# A nanobody against a carboxypeptidase regulatory-like domain

A glutamine stood out from a strand in the middle of the site, offering a polar side chain among mostly nonpolar neighbours. It belonged to the target, a carboxypeptidase regulatory-like domain-containing protein from Isosphaeraceae. All structures and binding changes described here were computed, and none was observed in an experiment.

Target sequence: MKLDVILFSVVGLFAFGCGDETSGPAIYPISGKVLVDGRPAAKAQVSFHALNGPGGETLQPIAIAEADGSFRPSTRFSHDGAPAGNYVVTVVWPKVNLDHGEEVAGPDLLRGKYSDPARSGLTATIKEGENTLPPFQLKTSR

Starting nanobody: QVQLVETGGGLVQPGGSLRLSCTASGFSISDYAMTWYRQAPGKQRELVAVINASGSYTNYTDSVRGRFTISRDNTKNMVYLQMNSLKPEDTAVYYCNVYGFNSWGQGTQVTVSS

Predicted structure:
């Protein structure tokens, strides 16, 4: 009666193709919120940069903040979260313009204040299980 | 005006290759994650690839993984999609955008037909 197109098959998921055989680290769900000057930062891009990653190529979870500022990072699948570990967090907040009724990105309203992993000052620790982060409370002031 | 313009599409035989380009004007892409989407006739748009601001992280939908490569040149304000081993099911209009945004330009048509 129901059709579940997201087939989670334990046995049949091993591929022997072009290096698509990833058993990678376990991924744990994350919920967070971004506020700028006390207001939700809709469309902010939130990026997680592993501090203790394997080096070289690393998974970097990315999220887009919703209208209420909430976000759920994605690594491999939509909203699946991130491996456990410590992260530097960066945030860019594009101005949202309208063009023919469609939203388009403009300049970063934070003017780069939180975009450099070496200088953002934002961190997160991800643990096994569900992770609800304290809100990122950002400022536009200098 | 803020604008993203896609080029490089065309007609190609199965197994062939194309390189798509996305040129941004009116803003700098260097701080943003960028995406390629595609829309086949009668289907919803689907995310194809994403690249973070520095270009150090990429990800792909499963149907193109290992065949498509997203890249960027922030000094030229451009994003690319190298498409190899093309299949008829890759036939679509391809669009680039800032990750999380829904504005769609004209796109570039890719047609894979024998």
């Amino acid at each position: 009666m129901k059709l579940d197109v997201i087939l989670f098959s334990v046995v049949g998921l091993f591929a022997f193709g072009c290096g698509d055989e990833t058993s990678g680290p376990a991924i744990y769900p994350i919920s967070g919120k971004v506020l700028v000057d006390g207001r939700p930062a809709a469309k902010a891009q939130v990026s997680f940069h592993a501090l203790n990653g394997p080096g070289g190529e690393t998974l970097q979870p990315i999220a887009i903040a919703e209208a209420d500022g909430s976000f759920r990072p994605s690594t491999r699948f939509s909203h699946d979260g991130a491996p456990a570990g410590n992260y530097v967090v960066t945030v860019v907040w594009p101005k949202v313009n309208l063009d023919h009724g469609e939203e388009v990105a403009g300049p970063d309203l934070l003017r780069g204040k939180y975009s450099d992993p070496a200088r953002s000052g934002l961190t997160a620790t991800i643990k096994e299980g569900e992770n609800t982060l304290p809100p990122f409370q950002l400022k536009t002031s200098r | 005006q803020v604008q993203l313009v896609e080029t490089g599409g065309g007609l190609v035989q199965p197994g062939g290759s194309l390189r798509l380009s996305c040129t941004a004007s009116g803003f700098s892409i260097s701080d943003y994650a960028m995406t390629w989407y595609r829309q086949a006739p009668g289907k919803q748009r689907e995310l194809v690839a994403v690249i973070n601001a520095s270009g150090s992280y990429t990800n792909y939908t499963d149907s193109v993984r290992g065949r498509f490569t997203i890249s960027r040149d922030n000094t030229k304000n451009m994003v690319y999609l190298q498409m190899n081993s093309l299949k008829p099911e890759d036939t679509a209009v391809y669009y680039c955008n800032v990750y999380g945004f829904n504005s769609w330009g004209q796109g570039t048509q890719v047609t894979v037909s024998s």

Residues were numbered sequentially along each chain, without an antibody numbering scheme. In the starting model, that glutamine, Q45, hydrogen-bonded to the binder's backbone at A33 in CDR1 and Y99 in CDR3. CDR3 also lay against the target's strand from E103 to A105, while CDR2 met its loops at Q60 and T75. A script chose the substitutions, building each variant on the running best.

## The CDR2 edge and the central strands

S56→D/Y57→R ranked far better than the start and became the running best. The binder's S56 had hydrogen-bonded to target Q60, and Y57 had rested on Q60 while bonding to the backbone of target T75. Now the aspartate only grazed target T58, but the long arginine lay along target T58, L59 and Q60. The pose shifted, pairing the backbone of binder T58 with that of target T58. A closer fit to this loop probably helped, though neither substitution was isolated.

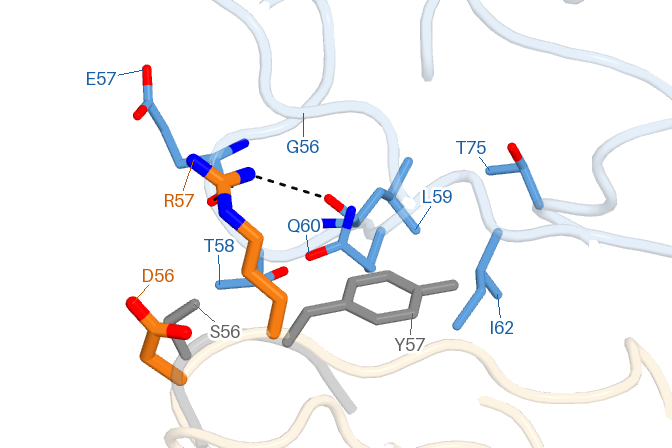
Y57→R and S56→D near target T58, L59 and Q60, with old side chains in gray, new ones in orange and target residues in blue. These views use one predicted model apiece and draw its polar contacts as dashes; the text counts only contacts that most of the models share.

With D56→T/F101→I, predicted affinity was far lower. The binder's D56 had made little contact, whereas F101 had covered the target's P94, V96 and E103 to A105. Losing the ring was a possible cause, but the variant could not be placed reliably, and the threonine could not be ruled out.

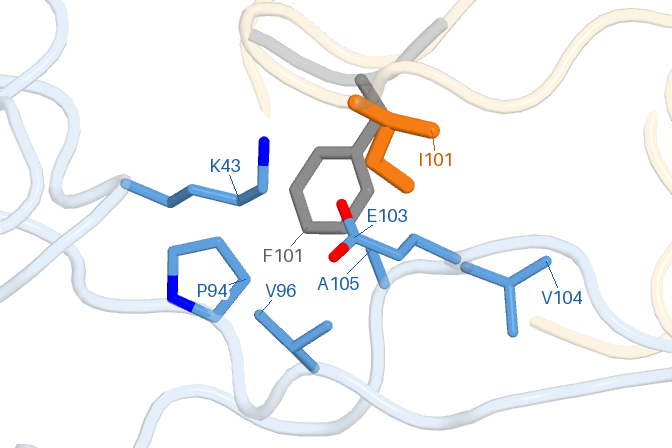
F101→I laid onto the earlier pose, near target P94, V96 and V104.

A33→F alone made the modelled interface deteriorate sharply. The alanine had bonded to target Q45 through its backbone, and no dependable pose emerged with phenylalanine. A ring so near that bond probably lacked room.

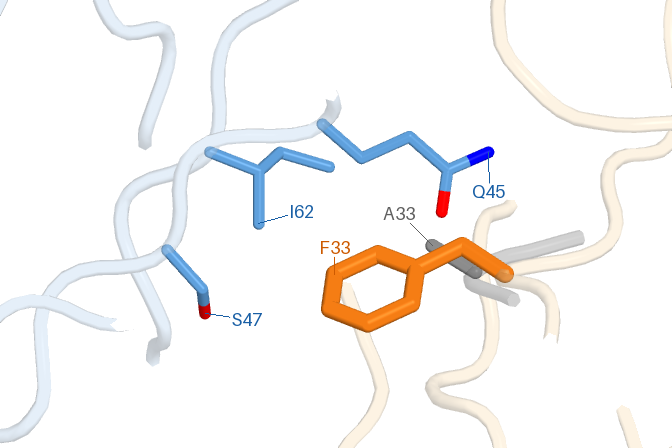
A33→F beside target Q45, S47 and I62.

V98→I/G100→V ranked far worse, with an uncertain pose. In the binder, V98 had touched target A105, and the backbone of G100 had bonded to target K43. Glycine permits close approaches and backbone angles that valine disfavors, although the larger isoleucine might also have interfered.

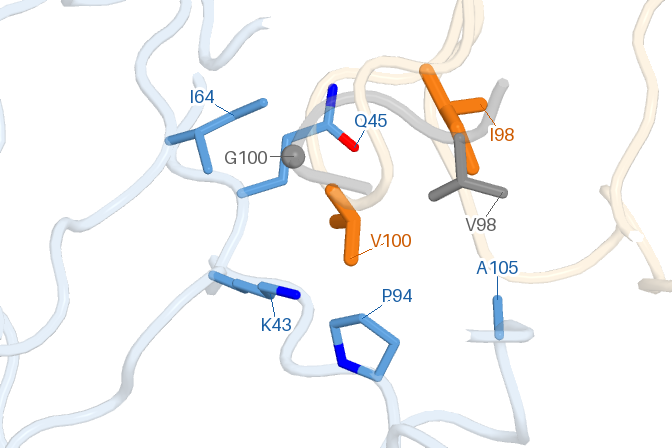
G100→V and V98→I near target K43, Q45 and A105.

## CDR3 and the flanking loops

The modelled interface improved with F27→N/F101→V, which was carried forward. Binder position 27 stayed peripheral, brushing target G106 and P107 instead of A105. V101 gave up the ring's contacts with target P94 and V96 but kept E103, V104 and A105. Meanwhile, the binder's framework residue V2 moved from target V104 to A105 and gained a backbone-to-backbone hydrogen bond there, which may have contributed.

Position 101 therefore did not need a ring, and ring loss alone could not explain the earlier isoleucine variant. The contacts did not show why the two pairs fared so differently.

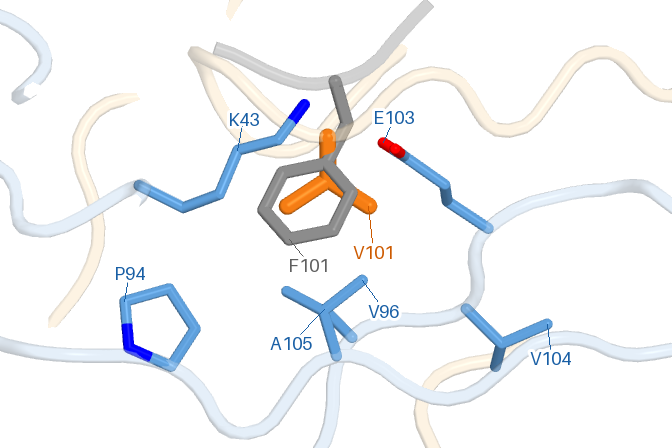
F101→V near target P94, V96, E103, V104 and A105.

Y99→N/N102→G ranked far below the new running best. The binder's Y99 had covered target I62 and I64, while N102 had lain against target E103 and paired with its backbone. The model could not settle on a pose. Asparagine would cover the isoleucines poorly, and glycine might loosen the backbone pairing.

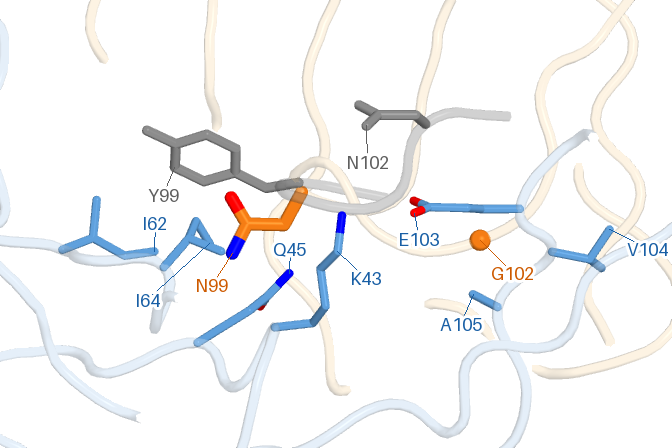
Y99→N and N102→G laid onto the earlier pose, near target I62, I64 and E103.

Predicted affinity fell steeply for R57→Y/G100→M. By this stage the binder's arginine ran along target E57 to Q60 and bonded to the backbone of target E57. The pose became unreliable, although tyrosine had been compatible with the starting complex. A methionine replacing the glycine beside target K43 could have added crowding.

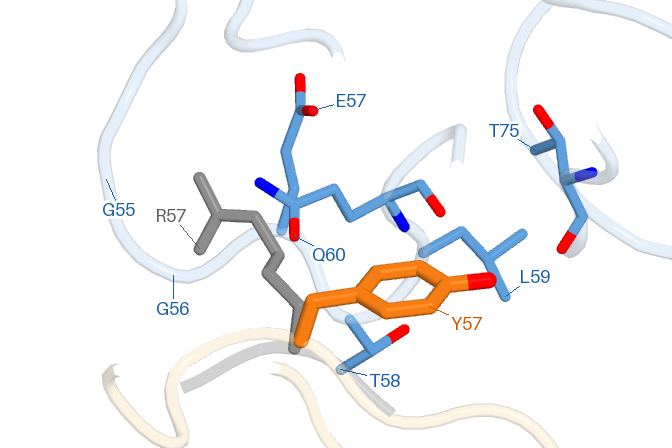
R57→Y laid onto the earlier pose, along target E57 to Q60.

R57→V, made alone, ranked far worse and left the binder's placement in doubt. This isolated the arginine's importance in the running best. A short, branched valine presumably could neither span the target's E57 to Q60 nor replace the side-chain hydrogen bond to that loop.

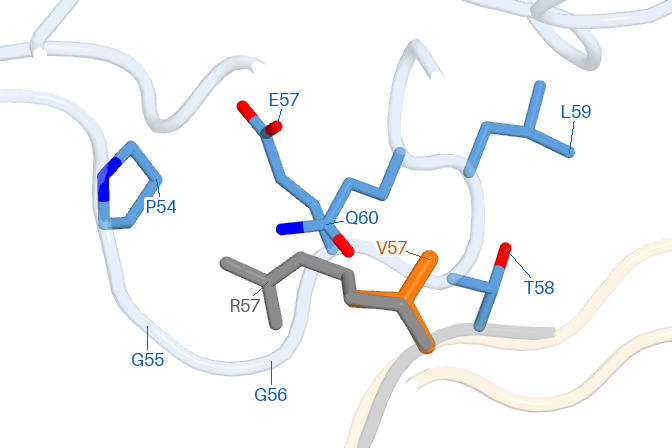
R57→V laid onto the earlier pose, near target E57, T58, L59 and Q60.

## The proline patch and the contacts around it

For Y32→G/G100→N, the modelled interface deteriorated greatly and no trustworthy pose was found. The binder's Y32 had leaned on target V92 and P94 and bonded to the backbone of G106 and D108. Glycine removed that whole side chain, while asparagine added one beside target K43, so either change could have been responsible.

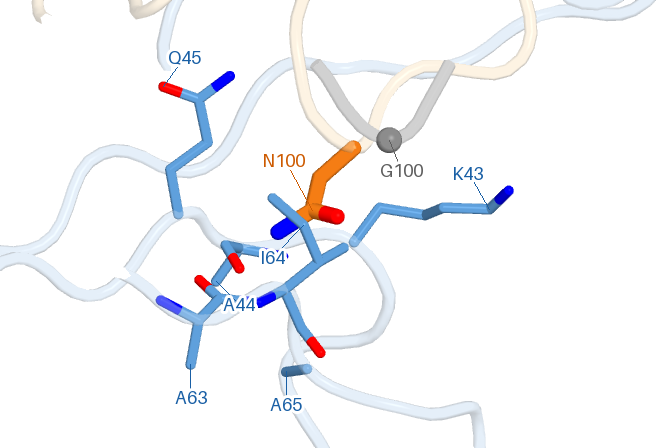
G100→N laid onto the earlier pose, near target K43, Q45 and I64.

Y32→L/N59→D gave a much lower predicted affinity. Leucine kept binder position 32 nonpolar but lacked a flat ring for the target's V92 and P94. The binder's N59 had touched target L59 and bonded to the backbone of T75 and R76, and aspartate cannot donate hydrogen bonds as the amide can. Both explanations remained tentative, since the pose was uncertain.

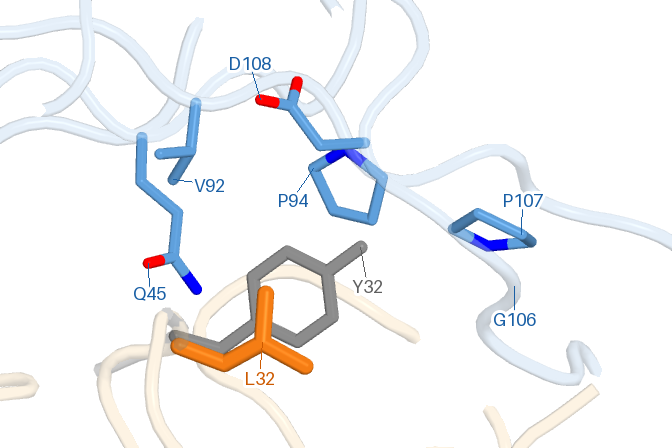
Y32→L laid onto the earlier pose, near target V92, P94, P107 and D108.

N59→W/G100→F ranked far worse, without a credible pose. Large rings replaced two small binder residues that had hydrogen-bonded to the target, one at T75 and R76 and the other at K43. Crowding at either place was plausible.

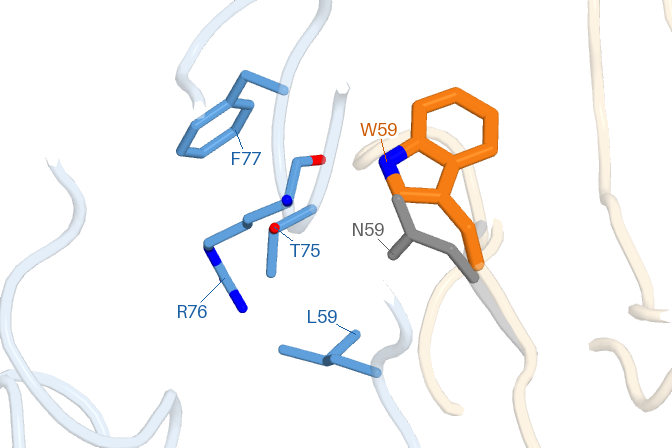
N59→W laid onto the earlier pose, near target L59, T75, R76 and F77.

With D56→Y/Y99→R, the modelled interface deteriorated markedly. The binder's D56 had only skimmed target T58, so its old contacts explained little. Exchanging Y99 for a charged, flexible chain probably suited the target's I62 and I64 poorly, though no reliable pose was available to confirm this.

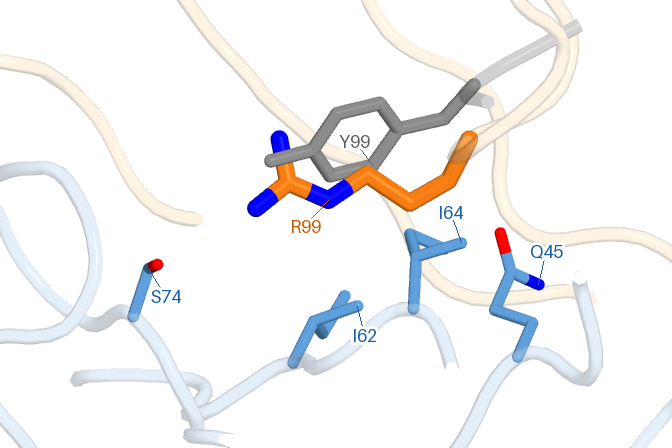
Y99→R near target Q45, I62, I64 and S74.

Y32→F raised the predicted affinity and became the running best. Removing the hydroxyl cost the hydrogen bonds to the target's G106 and D108 backbone, and binder N59 also lost its bond to target R76. Yet the ring kept target V92 and P94 and now lay against P107 and D108 as well. Aromatic rings sit well against prolines, and here that fit apparently outweighed the lost bonds.

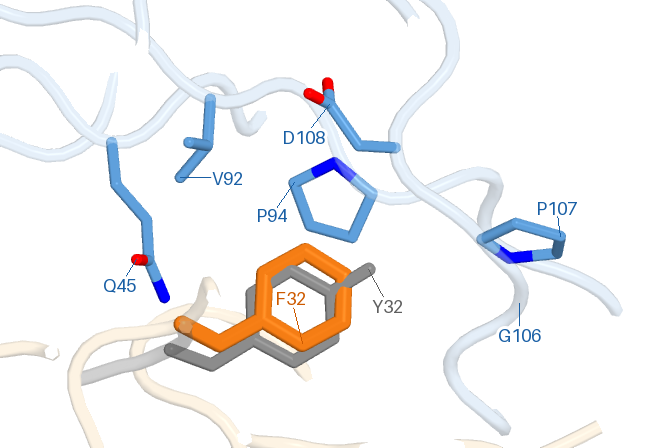
Y32→F among target V92, P94, G106, P107 and D108.

## The isoleucine patch and the strand edge

A33→M/Y99→L ranked far worse. Both binder positions kept their backbone bonds to target Q45. The methionine added contacts with target Q45 and I62, while the leucine retained I64 but lost the tyrosine's contact with I62. The pose shifted, bringing binder Y37 against target F8. Extra bulk at 33 may have displaced the binder, or leucine may have covered the patch too thinly.

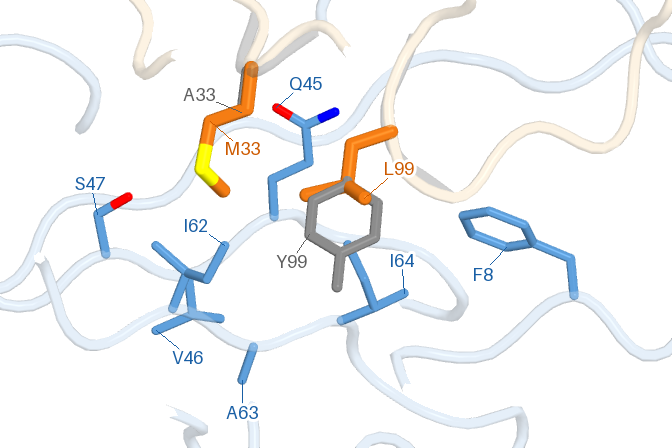
Y99→L and A33→M near target Q45, I62 and I64.

Predicted affinity was much lower with S103→L. The binder's serine had hydrogen-bonded to the backbone of target E103. Leucine touched target V104 instead, and binder V101 lost contact with target A105. At this strand edge, a small polar side chain seemed more useful than added nonpolar surface.

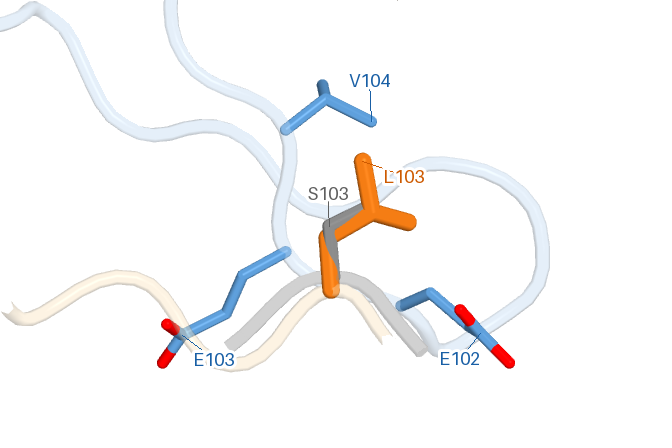
S103→L beside target E102, E103 and V104.

## The whole interface

The best design overall carried F27→N/Y32→F/S56→D/Y57→R/F101→V. It ranked far better than the start, and its interface was modelled with confidence.

Final nanobody: QVQLVETGGGLVQPGGSLRLSCTASGNSISDFAMTWYRQAPGKQRELVAVINASGDRTNYTDSVRGRFTISRDNTKNMVYLQMNSLKPEDTAVYYCNVYGVNSWGQGTQVTVSS

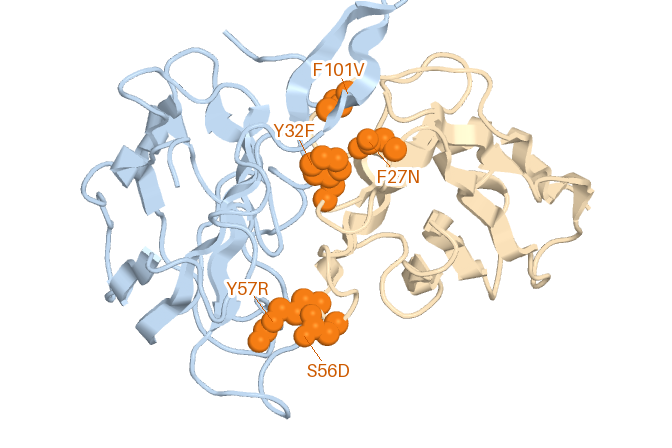
The final complex, with the target in pale blue, the binder in pale orange and side chains that differ from the start as orange spheres.

The predictions favored a binder that combined backbone hydrogen bonds with a few well-fitted side chains. Single substitutions gave the firmest guidance. Binder position 32 did better with phenylalanine than tyrosine against the target's V92, P94 and P107. Position 57 favored a long arginine along target T58 to Q60, position 33 a small alanine beside target Q45, and position 103 a serine bonding to the backbone of target E103.

Paired substitutions gave softer support for keeping the binder's Y99 over target I62 and I64, G100 beside target K43, N102 against target E103, and N59 near target Q60 and T75. Valine was enough at binder position 101, and the contribution of positions 27 and 56 remained unresolved. The predictions argued against adding bulk at binder positions 33 and 100, removing the rings at 32 and 99, shortening 57, or trading the polar contact at 103 for a nonpolar one.